Target, the chaperone NapD from Rhodospirillales: MGPEDIGELHIASLLVQRDPGQAGMVRDGLAGVPGAELQIEEGAKAIVTVEGASAGDIAEALTRIQLLPGVMSAVMVFHHQEAGEPDGGAERGVP

Starting binder, a 120-residue nanobody: QVQLQESGGGLVQPGGSLRLSCAASGLTFSGSLISWYRQAPGKERELVATTLSEVDLSQYADSVKGRFTISRDNAKNTVSLQMNSLKPEDTAVYYCNLKPLLSRRGEEYWGQGTQVTVSS

Predicted structure:
Amino acid sequence: MGPEDIGELHIASLLVQRDPGQAGMVRDGLAGVPGAELQIEEGAKAIVTVEGASAGDIAEALTRIQLLPGVMSAVMVFHHQEAGEPDGGAERGVP
Amino acid sequence: QVQLQESGGGLVQPGGSLRLSCAASGLTFSGSLISWYRQAPGKERELVATTLSEVDLSQYADSVKGRFTISRDNAKNTVSLQMNSLKPEDTAVYYCNLKPLLSRRGEEYWGQGTQVTVSS
Repeated sequence: MGPEDIGELHIASLLVQRDPGQAGMVRDGLAGVPGAELQIEEGAKAIVTVEGASAGDIAEALTRIQLLPGVMSAVMVFHHQEAGEPDGGAERGVP
Repeated sequence: QVQLQESGGGLVQPGGSLRLSCAASGLTFSGSLISWYRQAPGKERELVATTLSEVDLSQYADSVKGRFTISRDNAKNTVSLQMNSLKPEDTAVYYCNLKPLLSRRGEEYWGQGTQVTVSS
């Protein structure tokens, strides 16, 4: 990281739970959340990654996902910050 | 240096079973999707199974559901693919793939592959 914190990248993995019968509705809602990507889903569980320029962006995306129709819960399981340093030097990517 | 090493491939008769294993060095499975892919000659590589062990989540291609099981071997810190009721169409090179979910560039790591042949 240089003297200023420019170009910061935050990535989080979220465990999203929803009724399997709601999977289509939740997928549609996720398409409307900037930076979100569905990675895998099975039964009541889905893993969604979100990315943004700040921890606040991640928190906003998490809140938007928690409020999507059909979502029962969403929690962050991993969080990584990457900025001017290629893979971060602190407790990034580790719970 | 990240390295994935598959093992367990071989020749088996239709209806038989094989168990593939994938061991990683230079990387942990934590925070990563671990997948098995396969590629038959002249075909595109296709996803077979994926797991994220921290949340006990696994997904399978329709063609292998009920026959294949992806699991982690607690004793060896490896991921395995149990393949039962094998069919000739399962013949392919099987690849282990590790995708860290916290990488912006979509980094993936691949093994060298292990041949599974069903028939002969």

The site lay mostly on the strands of NapD. It combined hydrophobic residues (L9, I11, A12, L15, I40, I47, V77, F78) with polar and charged ones (S13, Q39, E41, E42, K45, T49, H80, E82), and ran on into the loop from A83 to D87. Numbering is sequential along each chain, not by an antibody scheme. All structures and statements about binding here come from computed predictions of the interface, not from measurements.

Each step introduced mutations into the baseline, the best design up to that point. The starting nanobody, the first baseline, could not be placed on NapD with confidence.

It seemed from the prediction that V55F/R104V was inconsequential for binding. The variant did have a defined pose, with F55 in CDR2 against the target's I47, and V104 in CDR3 against its L9, I11 and E82. These mostly hydrophobic contacts brought no overall advantage, and the baseline stayed.

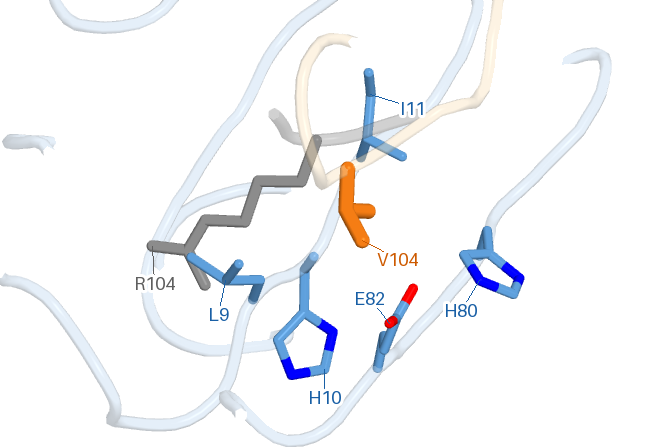
R104V near NapD L9, I11 and E82, with the old binder laid onto the new pose, the old side chain gray, the new one orange and target residues blue. Here and below, any dashes link polar atoms that lie close in one sampled model; the discussion ignores those that don't recur across predictions.

E54V/S103V, applied to the starting nanobody, yielded a looser predicted binder. It put valine in place of an acid in CDR2 and a small polar residue in CDR3. Neither version had a reliable pose, so no contacts could explain the loss.

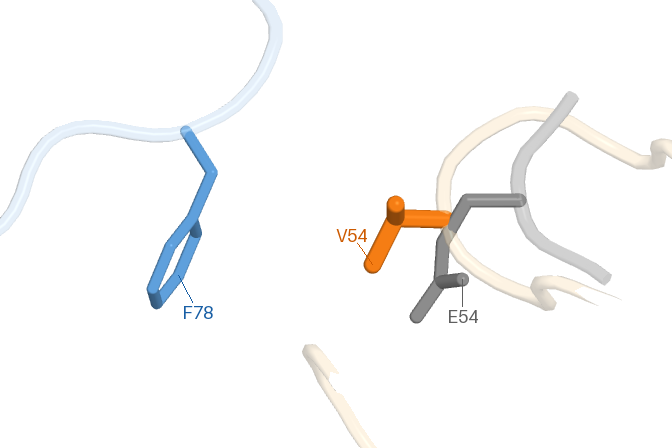
E54V beside F78 of the target.

Engineered into the baseline, L33V loosened predicted binding. The mutation shortened a hydrophobic CDR1 side chain by one carbon. Valine may have offered less reach for packing, but with the placement still uncertain that was only a guess. Leucine was kept.

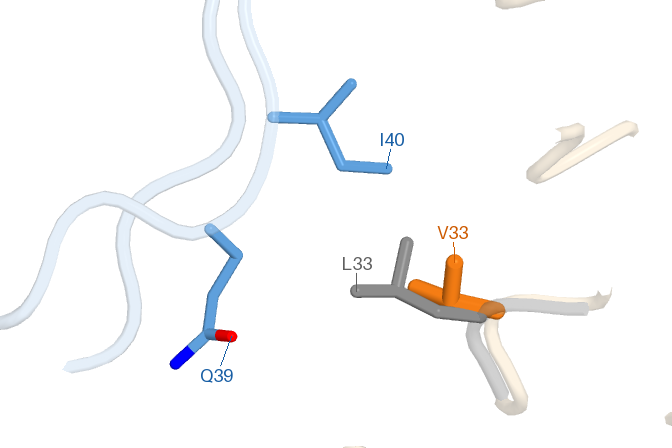
L33V with the target's Q39 and I40.

Binding was modelled for S30N/Q59W, which neither helped nor hurt. In the resulting pose, N30 in CDR1 found no consistent partner, while W59 in CDR2 lay on the target's I40 and E42. A large ring could apparently be accommodated there, but the pair was not carried forward.

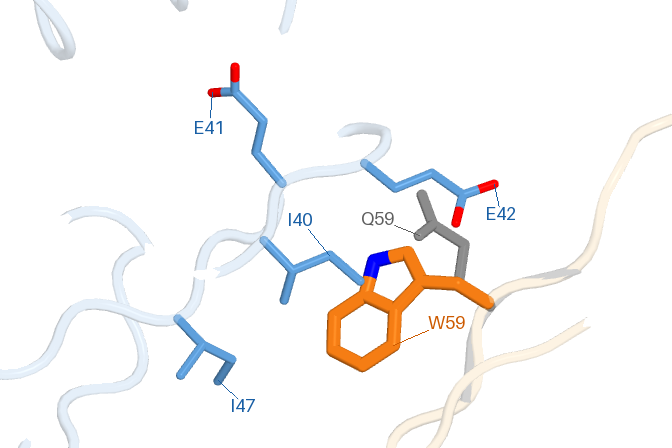
Q59W near NapD I40, E41 and E42, with the old binder laid onto the new pose.

The L101H/L102Q variant was predicted to bind about as strongly as the baseline. Two adjacent CDR3 leucines became polar, and the pose remained unresolved. A tie between two poorly placed binders said little about what these positions needed, and both leucines stayed.

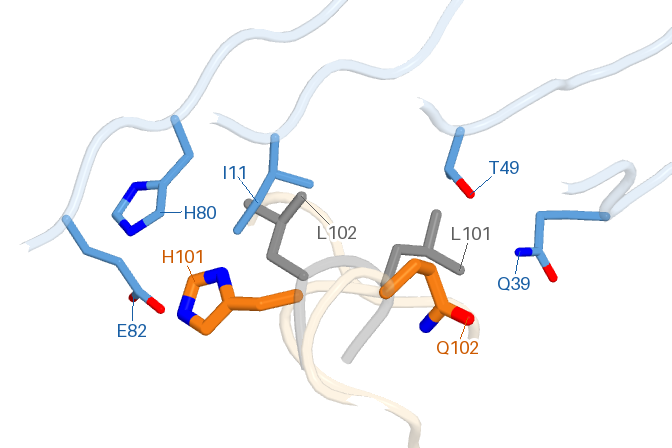
L101H/L102Q near NapD I11, Q39, T49 and H80, with the old binder laid onto the new pose.

When G31L/S58R was introduced, computed binding was left essentially unchanged. L31 in CDR1 rested on the target's F78, and R58 in CDR2 made a backbone hydrogen bond to its E42. A main-chain bond does not require arginine, and no salt bridge appeared. The starting sequence remained the baseline.

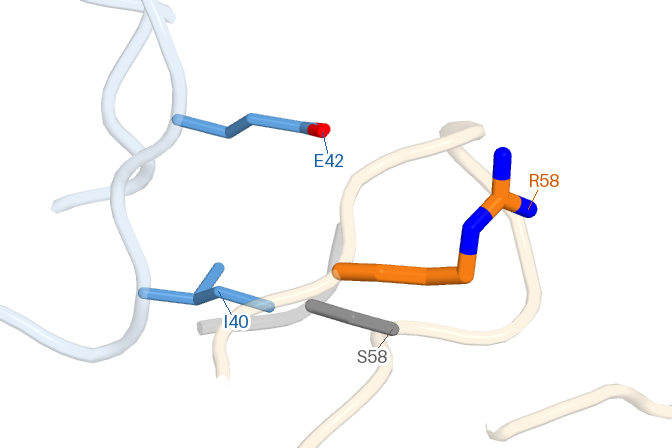
S58R with I40 and E42 of the target.

In the model, E54D/V55F appeared favorable to binding, and it became the baseline. The nanobody now had a credible pose, with F55 packed against the target's I47, V77 and F78, while D54 only grazed F78. An aromatic ring suited that hydrophobic patch. However, V55F had brought no gain alongside R104V, so either the shorter acid at 54 contributed or losing R104 had masked a benefit.

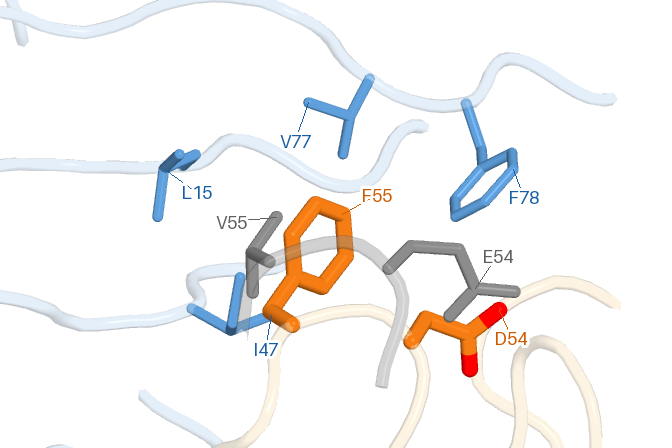
E54D/V55F with the target's L15, I47, V77 and F78.

L57E/R105T, applied to this new baseline, gave a looser binder in the prediction, and the pose became uncertain again. L57 in CDR2 had packed on the target's I40, K45 and I47, and R105 in CDR3 had formed a salt bridge with its E51. The pair put a charge against two isoleucines and removed an ion pair, and either could have caused the loss.

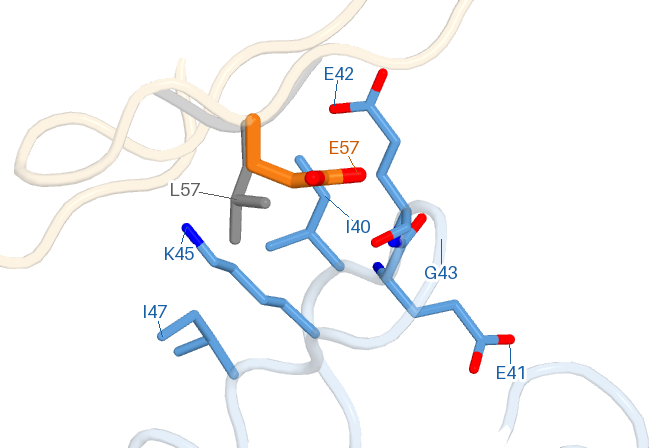
L57E near NapD I40, K45 and I47, with the variant laid onto the earlier design's pose.

Built into the baseline, F55R/L101F greatly loosened predicted binding and left no dependable pose. Arginine replaced the ring that had covered the target's I47, V77 and F78, a poor surface for a charge. L101, which had lain on the target's Q39 and T49, also became bulkier, so the damage could not be assigned to one position.

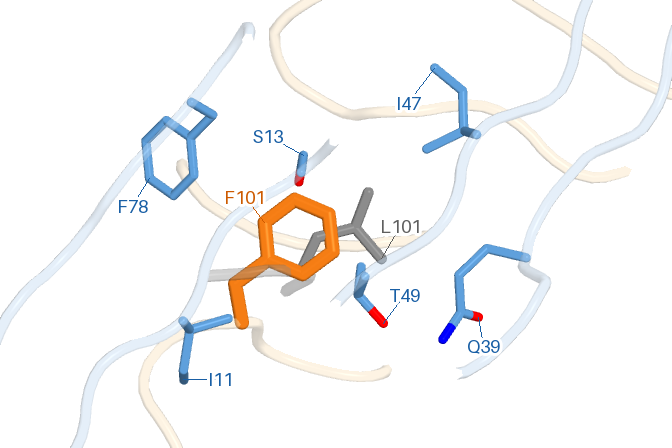
L101F with NapD I11, Q39, T49 and F78.

Binding was computed for L101F/R104S, which hurt it and again left the placement unclear. R104 had only brushed the target's I11 and E82. With L101F common to both this variant and the previous one, I suspected that a rigid ring fitted poorly over the target's Q39 and T49, although it was never tested alone.

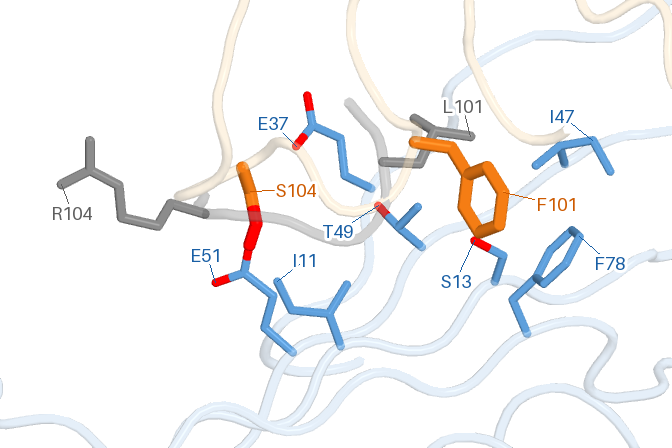
L101F/R104S with the target's I11, S13, I47 and T49.

The T51V/K99R variant was expected to bind more strongly, and it took over as the baseline. Position 51 in CDR2 made only glancing contact with the target's I40, as threonine or as valine. In CDR3, R99 kept the hydrogen bond that lysine had made to the target's Q39 but lost the salt bridge to its E37. These contacts did not explain the gain.

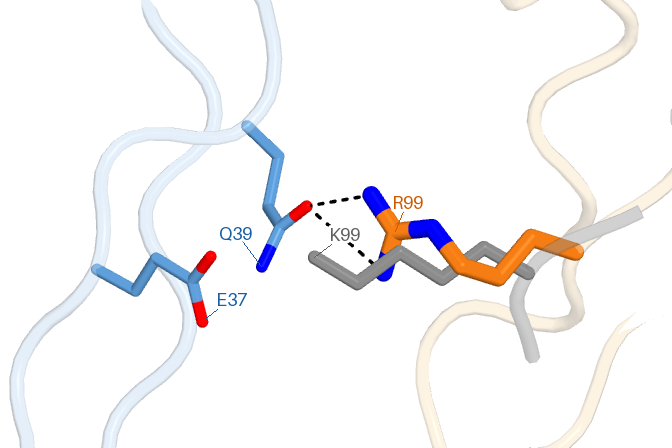
K99R with E37 and Q39 of the target.

When S58N/S103K was introduced, predicted binding was weakened. N58 made the same backbone hydrogen bond to the target's E42 as serine had. K103 skimmed the target's I11, as S103 had, and also its E82, without forming a salt bridge. The contacts offered no clear cause, and both serines were retained.

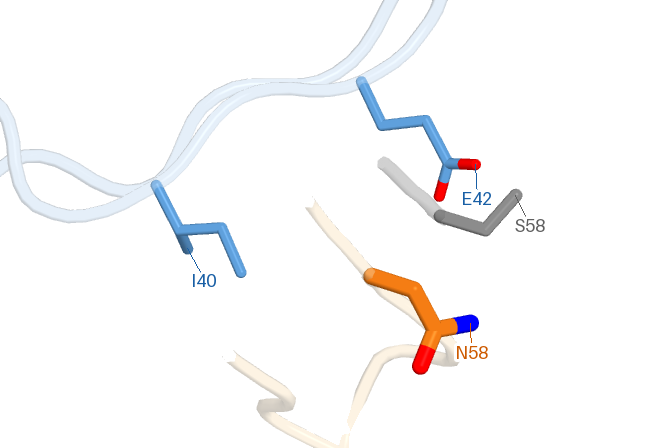
S58N beside the target's I40 and E42.

L52F/L57R appeared strongly unfavorable to binding in the model, which no longer settled on a pose. Both CDR2 leucines had rested on the target's I40, with L52 also reaching its I47 and L57 its K45. One mutation enlarged a hydrophobic side chain, while the other brought a positive charge to an isoleucine and a lysine.

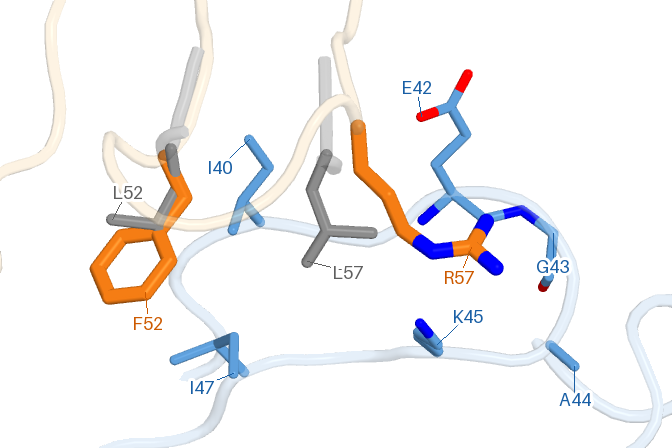
L52F/L57R near NapD I40, K45 and I47, with the variant laid onto the earlier design's pose.

L52F alone, applied to the same baseline, yielded a tighter predicted binder and was carried forward. The ring kept the contact with the target's I47 and exchanged I40 for F78, an aromatic partner. Its neighbors also gained packing: D54 on the target's F78, F55 on L15 and L57 on A46. The whole loop seemed to sit more closely. The comparison also singled out L57R as the harmful mutation in the previous step.

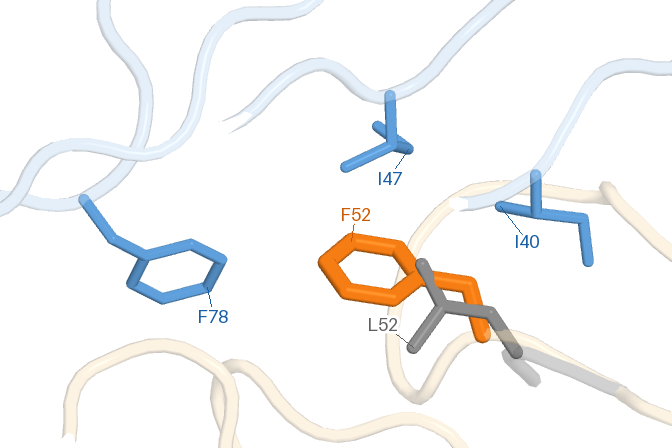
L52F with the target's I40, I47 and F78.

Engineered into that design, S30Y/L102W loosened modelled binding. Position 30 hardly reached the target's F78 with either side chain. L102 had spanned the target's I11, A12, F78 and H80, whereas tryptophan kept only the last two, and the pose shifted. F52 left the target's F78 and picked up S13 and V77, F55 traded V77 for K45, and L57 lost I40. The bulky indole probably displaced the binder, though Y30 could not be excluded.

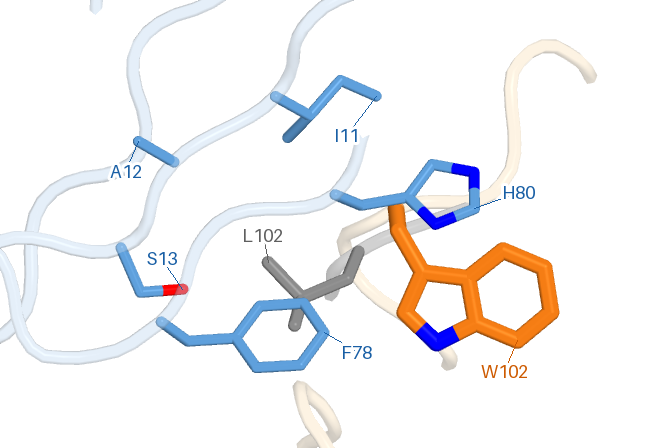
L102W with NapD I11, A12, F78 and H80.

Binding was predicted for D54N/L57H, which hurt it badly and left the binder without a secure placement. D54 had packed on the target's F78, and L57 on its I40, E41, K45, A46 and I47. Neutralizing the aspartate may have mattered, but histidine was the third polar or charged replacement at 57 to accompany a lost pose, which suggested that this position needed a hydrophobic side chain.

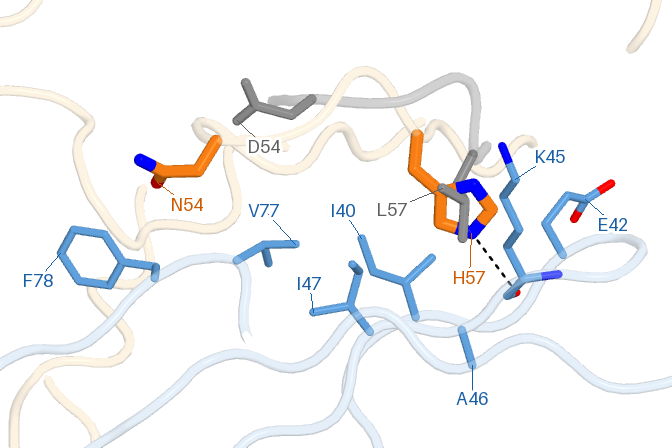
D54N/L57H near NapD I40, K45, I47 and F78, with the variant laid onto the earlier design's pose.

The L57I/L102M variant was predicted to bind more strongly, and it became the baseline. I57 held the contacts with the target's I40, E41, K45 and I47, giving up only A46. M102 kept all of leucine's partners and added the target's S13, plausibly because a flexible, unbranched chain could follow the surface. The binder's S58 also gained another hydrogen bond to the target's E42. The two mutations were not separated, so the credit belonged to the pair.

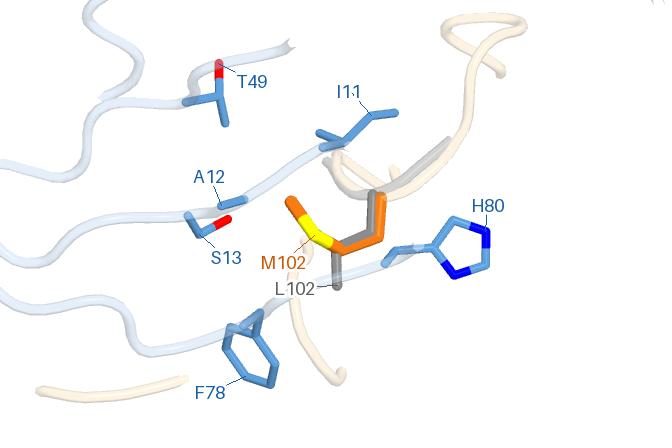
L102M with the target's I11, A12, S13, F78 and H80.

That design was the best of the run. It carried T51V/L52F/E54D/V55F/L57I/K99R/L102M, had a confidently modelled interface, and was predicted to bind far better than the start.

Final sequence: QVQLQESGGGLVQPGGSLRLSCAASGLTFSGSLISWYRQAPGKERELVATVFSDFDISQYADSVKGRFTISRDNAKNTVSLQMNSLKPEDTAVYYCNLRPLMSRRGEEYWGQGTQVTVSS

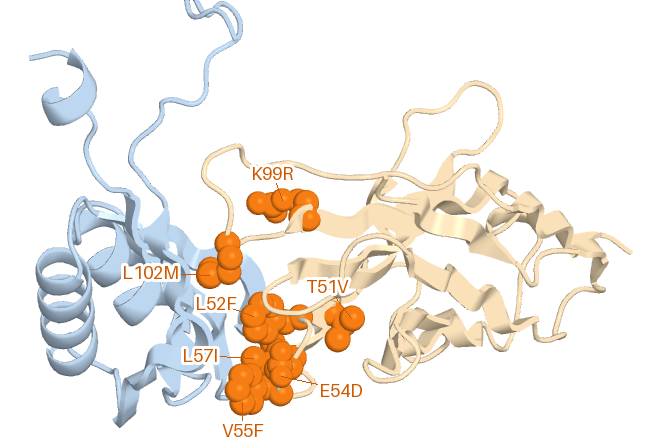
The whole final complex, with NapD pale blue, the nanobody pale orange and the side chains that differ from the start as orange spheres.

Overall, the predictions favored hydrophobic coverage of the NapD strands by CDR2 and CDR3. Phenylalanines at binder positions 52 and 55 served best, the first on the target's I47 and F78, the second on its L15 and V77, with D54 alongside on F78. Position 57 favored an aliphatic residue, leucine or isoleucine, over the target's I40 and I47, and the binder's L33 and T50 also packed on I40. In CDR3, the preferred arrangement was leucine at 101 on the target's Q39 and T49, and flexible methionine at 102 across its I11, A12, S13, F78 and H80.

Polar contacts completed the modelled interface. The binder's S58 hydrogen-bonded to the target's E42, Q59 to the backbone of E41, and R99 to Q39. The binder's R104 bonded to the backbone of the target's G84 and E85, while R105 lay against D87.

The predictions disfavored charged or polar residues at binder position 57, most clearly arginine, and shortening L33 to valine. Arginine at 55, large rings at 101 or 102, and removal of either R104 or R105 also looked best avoided, though each was seen only together with another mutation.